Scientist: The target is a type I restriction modification DNA specificity domain-containing protein.

Target sequence: MGDLISLQSGQDFAPAEYNDQEIGVPYMTGASCIVKGETVVSRWTQIPRCYAYKGDTLLVCKGSGSGAVVRLTQEKAHIARQFMSLRANEKMTSDFCYYLTGFLSDRIKRNATGLIEGIDRGTVLNQTVFLPPLHEQKKIARFFSKLDFTITAHENMLDTLINERTGLMQRLFI

Starting minibinder: MKSKYDQLEELIENGKKEEAAELAKEIFSYFGFPFDSERGKKYFNAVLILIGMEDVDLDEFLKR

Predicted structure:
């Protein structure tokens, strides 16, 4: 992994250093910024220090959401201590990096012995991976994107069926 | 010459469900991830849904 990415650790701001008025750049505070696999921004800062950029993979490395991943869709953001950002270099596509990082986080957790306090930089950088050519990476990432869509569509269908069944049961129990 | 993704689509189109599922296991090996993780199981179950094998026991199939 270390030969494929630039890794940025985050820093927390004190309350006076950020706002909820959309002034400055997004401040990605932690796992609460990930809703249904997408970034949600509720904080901003005018003094950003630890940057992530559009297409970077954000990995939650601390707290109860440890191992969660999301792609940054904003042009740039400051990331808090709960995040690391992974920026793919020329050898890897951003989309492939996203899926790969998610699975690496699972492998790190599976191989951990005892209590896990989080995912550290050295563990991420030292992961050994098989890297296909860029054109294959694009096709693999597209395949996983179809799986994401399939999961979302299946979950939506189940929610609809549960709601319809609940309505029928209420009518039958009158 | 053909990507594993193109091969997978061809197997699905030809109704070769077991071969498609086995090739999907190879695609997942590029990540070197545990199939018994919640993320790995979620994605592989989506594969089984996509290819029409949703009745197959996931844990049994992954042991092959």
């Amino acid at each position: 992994m270390g030969d494929l990415i630039s890794l940025q650790s985050g820093q927390d701001f004190a309350p006076a250093e950020y706002n909820d008025q959309e002034i400055g750049v997004p401040y990605m505070t932690g796992a609460s910024c990930i809703v249904k696999g997408e970034t949600v921004v509720s904080r901003w800062t005018q003094i950003p220090r630890c940057y992530a950029y559009k297409g970077d993979t954000l990995l939650v490395c601390k707290g109860s959401g440890s191992g969660a991943v999301v792609r940054l869709t904003q042009e740039k953001a400051h990331i808090a201590r709960q995040f690391m950002s992974l920026r793919a270099n020329e050898k890897m596509t951003s989309d492939f990096c996203y899926y790969l990082t998610g699975f690496l986080s699972d492998r790190i957790k599976r191989n951990a012995t005892g209590l896990i306090e989080g995912i550290d930089r050295g563990t991420v950088l030292n992961q050994t991976v098989f890297l296909p050519p860029l054109h294959e990476q694009k096709k693999i990432a597209r395949f996983f994107s179809k799986l994401d869509f399939t999961i979302t569509a299946h979950e939506n269908m189940l929610d609809t069926l549960i709601n319809e069944r609940t309505g029928l049961m209420q009518r039958l129990f009158i | 010459m053909k990507s594993k993704y193109d091969q997978l689509e061809e197997l699905i189109e030809n109704g070769k469900k077991e071969e498609a599922a086995e090739l999907a296991k190879e695609i997942f090996s590029y990540f070197g991830f545990p199939f018994d993780s919640e993320r790995g199981k979620k994605y592989f179950n989506a594969v089984l849904i996509l290819i029409g094998m949703e009745d197959v026991d996931l844990d049994e199939f992954l042991k092959r």

All structures and binding outcomes here are computed, not measured.

Should I expect mutating the binder's arginine 39 to glycine and tyrosine 43 to phenylalanine to boost binding?

Colleague: No, expect a steep decline. Binder Arg39 forms a salt bridge with target Asp106, while binder Tyr43 lies in a hydrophobic patch and hydrogen-bonds to target Asp148. Neither replacement can make those bonds, and the variant has no reliable placement.

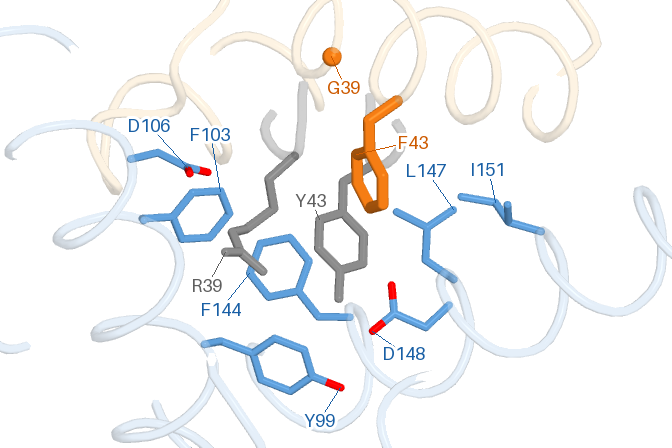
Mutations to Gly39 and Phe43 near target Asp106 and Asp148, with old side chains gray, new ones orange and target residues blue. Each close-up shows one of several predicted models, with close polar atoms joined by dashes; only those that persist from model to model count as bonds in the text.

Scientist: Is the variant with aspartate 6 to tyrosine, tyrosine 43 to lysine and alanine 46 to threonine predicted to bind better?

Colleague: No, predicted far worse, with its position uncertain. Binder Asp6 pairs with target Lys139, which tyrosine cannot do by charge. Lysine and threonine may also be too polar beside target Leu147 and Ile151.

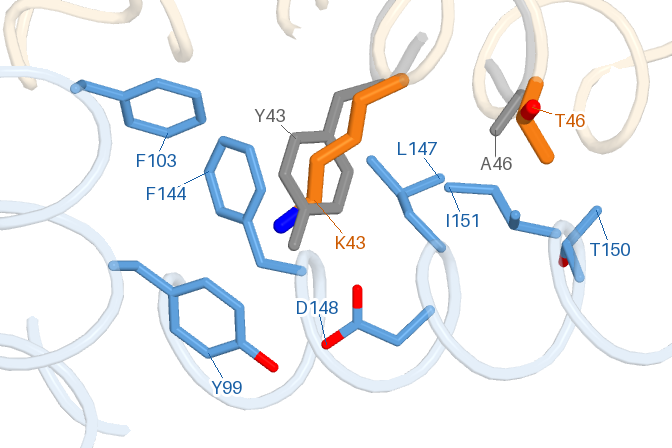
Mutations to Lys43 and Thr46, overlaid on the earlier pose, near target Leu147 and Ile151.

Scientist: What's the binding outcome of phenylalanine 33 to tyrosine, proline 34 to histidine and isoleucine 49 to leucine?

Colleague: No meaningful shift is predicted, so the starting design remains the baseline. Each replacement keeps its target partners: Phe103 for position 33, Arg110 for 34, and Thr150 and His154 for 49.

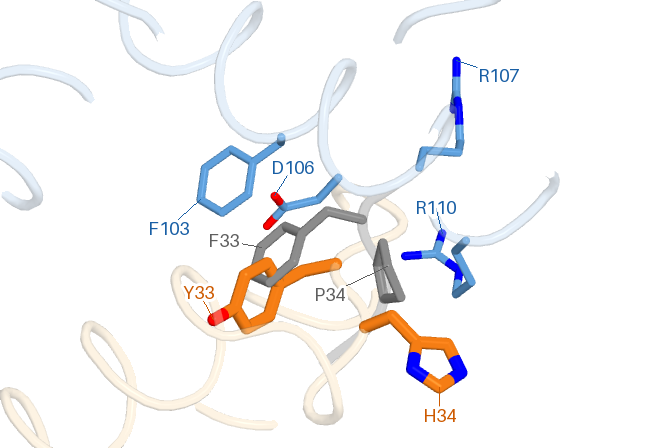
Mutations to Tyr33 and His34 near target Phe103 and Arg110.

Scientist: Could aspartate 6 to asparagine, phenylalanine 33 to tyrosine and tyrosine 43 to phenylalanine give the binder a tighter hold?

Colleague: No, a much looser predicted hold, without a dependable pose. Binder Tyr33 seems tolerated in the previous step, so suspicion falls on losing the charge at 6 or the hydroxyl at 43.

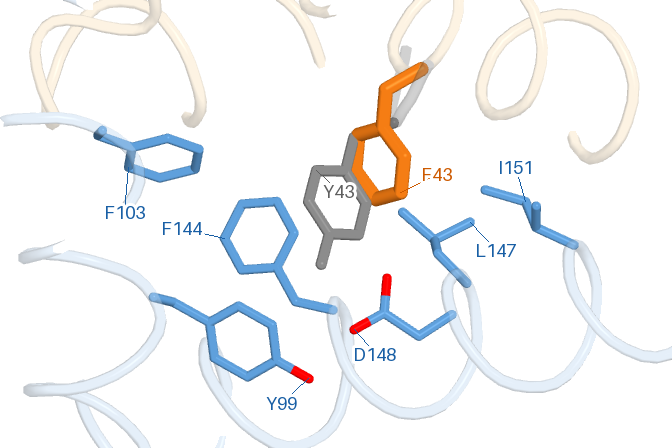
Mutation to Phe43 near target Phe144 and Asp148.

Scientist: Should I expect leucine 8 to tyrosine and tyrosine 43 to tryptophan to boost binding?

Colleague: No, expect a decline. Position 8 still touches target Phe143. Tryptophan keeps much of tyrosine's packing but loses target Phe103 and the hydrogen bond to Asp148, suggesting that a bigger ring is no substitute.

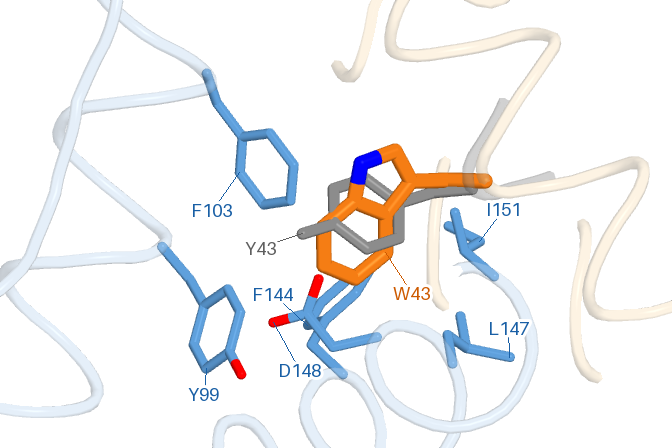
Mutation to Trp43 near target Phe103 and Asp148.

Scientist: Is the variant with phenylalanine 28 to isoleucine, proline 34 to aspartate and tyrosine 43 to arginine predicted to bind better?

Colleague: No, predicted far worse, and no trustworthy complex emerges. Both original aromatic rings rest against target Phe144 and Leu147, where a smaller side chain and a charged one probably fit poorly.

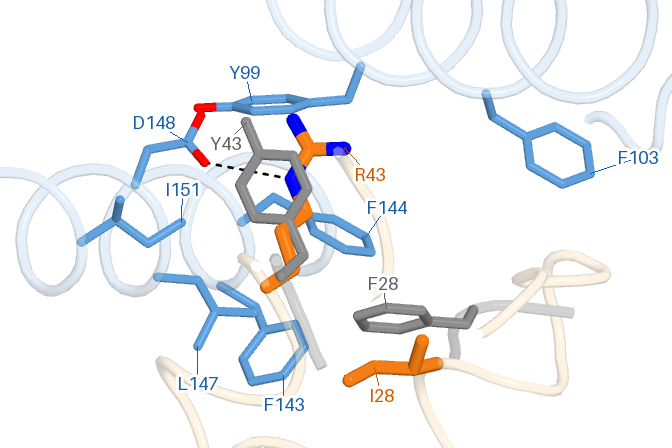
Mutations to Ile28 and Arg43 near target Phe144 and Leu147.

Scientist: What's the binding outcome of phenylalanine 33 to methionine and isoleucine 49 to phenylalanine?

Colleague: A predicted improvement, and this becomes the baseline. The mutated sites don't explain it: loop position 33 loses steady contact with target Phe103, and 49 keeps target Thr150 but loses His154. New packing elsewhere may help, with binder Ile27 against target Ile140 and binder Asp36 against target Arg110.

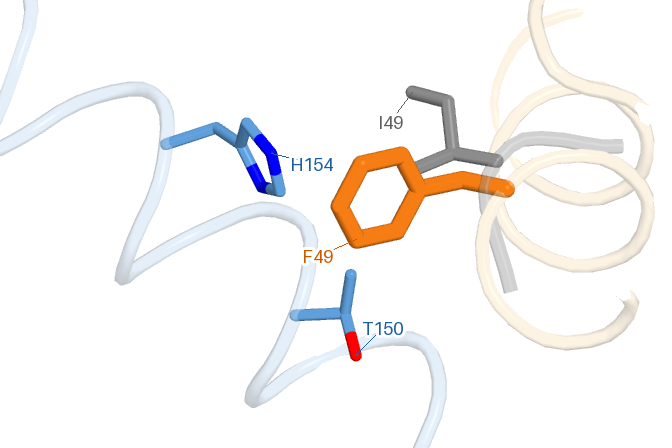
Mutation to Phe49 near target Thr150 and His154.

Scientist: Could tyrosine 5 to phenylalanine, leucine 23 to valine and phenylalanine 49 to aspartate tighten the hold?

Colleague: No, the modelled hold is much looser. Position 5 keeps target Phe143 and adds Ile140, while 23 stays off the interface. Position 49 trades packing against target Thr150 for a hydrogen bond to His154, which may not repay the cost of taking a charge out of water.

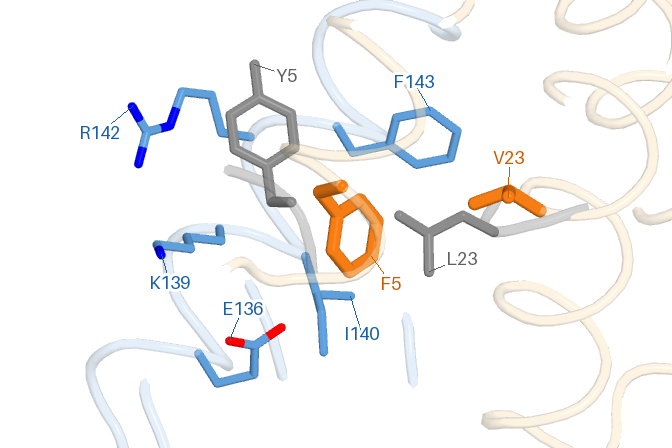
Mutations to Phe5 and Val23, with target Ile140 and Phe143.

Scientist: Should I expect tyrosine 5 to serine, tyrosine 43 to phenylalanine and methionine 53 to isoleucine to boost binding?

Colleague: No, expect a large decline. Position 5 leaves target Phe143 for Glu136, Lys139 and Ile140, and 53 has no steady contact either way. Binder Phe43 retains tyrosine's packing but cannot hydrogen-bond to target Asp148. That implicates the hydroxyl again, without isolating it.

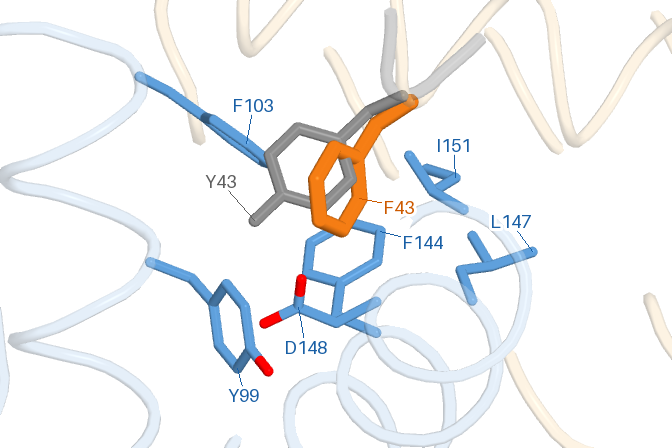
Mutation to Phe43 near target Leu147 and Asp148.

Scientist: Is the variant with leucine 8 to tyrosine, phenylalanine 31 to isoleucine and arginine 39 to leucine predicted to bind better?

Colleague: Yes, predicted better, and all three join the baseline. Position 8 keeps target Phe143. The smaller side chain at 31 retains target Phe103, Ile140 and Phe144 but gives up Phe96, Tyr99 and Leu100. Binder Leu39 still lies against target Phe103 and Asp106, without arginine's salt bridge or hydrogen bonds. These losses hardly explain a gain, though a new hydrogen bond from binder Tyr5 to target Glu136 may contribute.

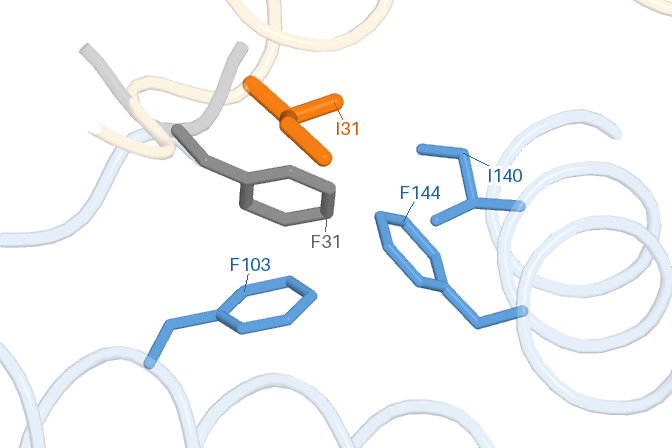
Mutation to Ile31, with the old binder overlaid on the new pose, near target Phe103, Ile140 and Phe144.

Scientist: What's the binding outcome of aspartate 6 to tryptophan, tyrosine 43 to isoleucine and leucine 50 to serine?

Colleague: A large predicted reduction, with no convincing bound arrangement. The groups that bond to target Lys139 and Asp148 are gone. Binder Leu50 only grazes the target, though serine there could weaken the third helix.

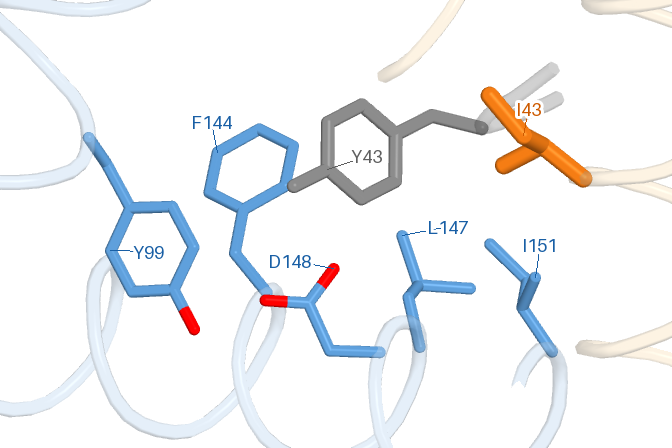
Mutation to Ile43 near target Phe144 and Asp148.

Scientist: Could isoleucine 27 to methionine, glutamate 38 to aspartate and phenylalanine 49 to methionine give a tighter hold?

Colleague: No, a looser hold is predicted. The methionines keep the same target partners, Phe143 for 27 and Thr150 and His154 for 49, while 38 loses a faint touch on target Asp106. The cause is unclear, although binder Tyr5 and Tyr30 lose hydrogen bonds to target Glu136 as binder Ser3 gains one.

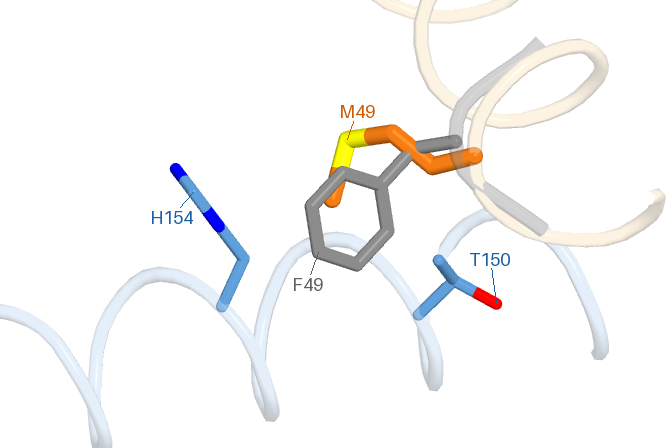
Mutation to Met49 near target Thr150 and His154.

Scientist: Should I expect aspartate 6 to glutamine, glutamate 38 to tyrosine and tyrosine 43 to methionine to boost binding?

Colleague: No, expect a sharp decline. Glutamine touches target Lys139 without the salt bridge, and position 38 finds no steady partner. Methionine keeps target Phe144 but loses Leu147, Asp148 and Ile151, probably leaving that patch poorly filled.

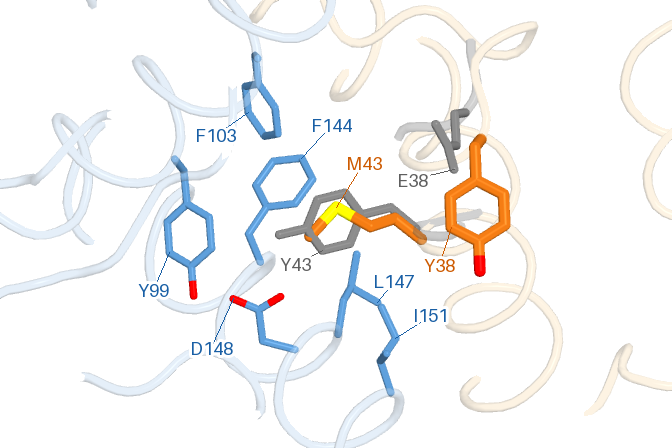
Mutations to Met43 and Tyr38, with target Phe144, Leu147 and Asp148.

Scientist: Is the variant with serine 37 to alanine, tyrosine 43 to methionine and phenylalanine 49 to histidine predicted to bind better?

Colleague: No, predicted far worse, and its placement is unresolved. Losing the hydroxyls that bond to target Asp106 and Asp148 is a plausible cause. Histidine also offers a more polar ring where phenylalanine meets target Thr150 and His154.

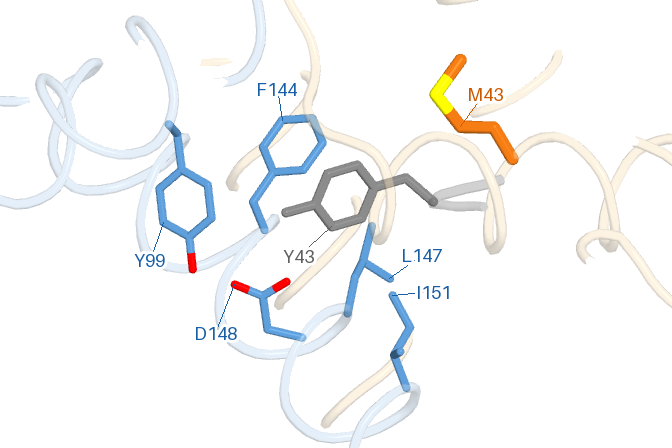
Mutation to Met43, overlaid on the earlier pose, near target Phe144 and Asp148.

Scientist: What's the binding outcome of tyrosine 8 to glutamine and phenylalanine 28 to tyrosine?

Colleague: A large computed reduction. Both original rings press against target Phe143. Glutamine lets go, while the new tyrosine only brushes it and loses target Phe144. This aromatic surface may have no room for a hydroxyl at 28, but either mutation could be responsible.

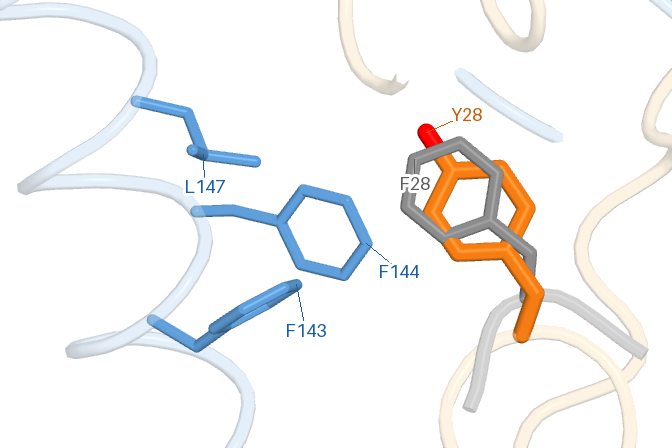
Mutation to Tyr28 near target Phe143 and Phe144.

Scientist: Could tyrosine 5 to methionine and leucine 50 to alanine tighten the hold?

Colleague: No, expect a looser hold. Methionine adds contact with target Phe143 but cannot keep tyrosine's hydrogen bond to Glu136, and position 50 loses its light touch on target Leu147. Binder Glu9 also loses its salt bridge to target Lys146, so polar losses may outweigh the added packing.

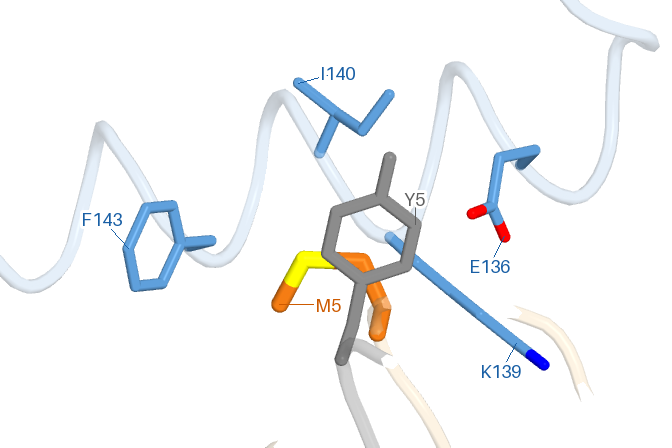
Mutation to Met5 near target Glu136 and Phe143.

Scientist: Should I expect isoleucine 27 to leucine, isoleucine 31 to methionine and alanine 46 to leucine to boost binding?

Colleague: No, expect a decline. Position 27 adds target Ile140, 46 adds target Thr150, and 31 exchanges target Ile140 for Phe96, Tyr99 and Leu100. However, binder Tyr5 loses its hydrogen bond to target Glu136, so the wider packing may disturb the fit elsewhere.

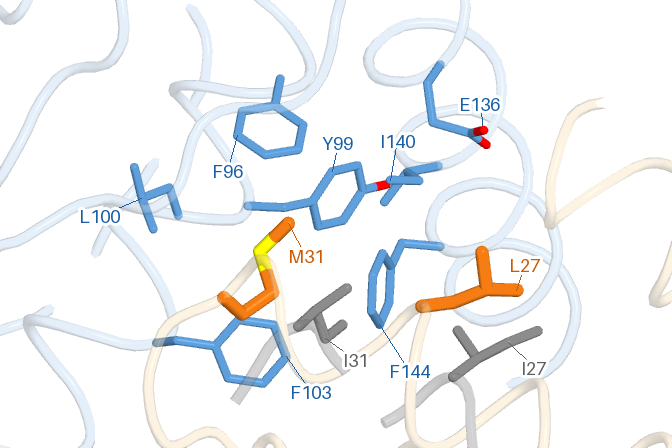
Mutations to Leu27 and Met31 near target Tyr99, Phe103 and Ile140.

Scientist: Which design comes out best?

Colleague: The baseline from step ten, predicted to bind far better than the start. It carries Tyr8, Ile31, Met33, Leu39 and Phe49.

Final sequence: MKSKYDQYEELIENGKKEEAAELAKEIFSYIGMPFDSELGKKYFNAVLFLIGMEDVDLDEFLKR

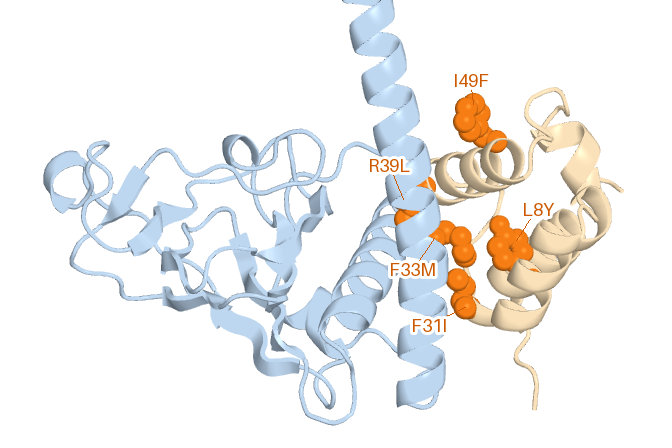
The final complex, with the target pale blue, the binder pale orange and mutated side chains as orange spheres.

Scientist: What does this target want from a binder?

Colleague: The predictions favor hydrophobic cover over target Phe103, Ile140, Phe143, Phe144 and Leu147. The binder supplies it with rings at 8, 28 and 43 and aliphatic side chains at 27, 31, 39, 46 and 47, while its Phe49 covers target Thr150 and His154. Binder Tyr43 looks central, combining packing with a hydrogen bond to target Asp148. Every variant replacing it fares worse, though always alongside other mutations.

Around that core, they favor polar binder-to-target pairs: Tyr5 with Glu136, Asp6 with Lys139, Glu9 with Lys146, Asp36 with Arg110 and Ser37 with Asp106. They argue against replacing binder Tyr43, placing aspartate at 49, combining glutamine at 8 with tyrosine at 28, or adding packing at the expense of those polar pairs.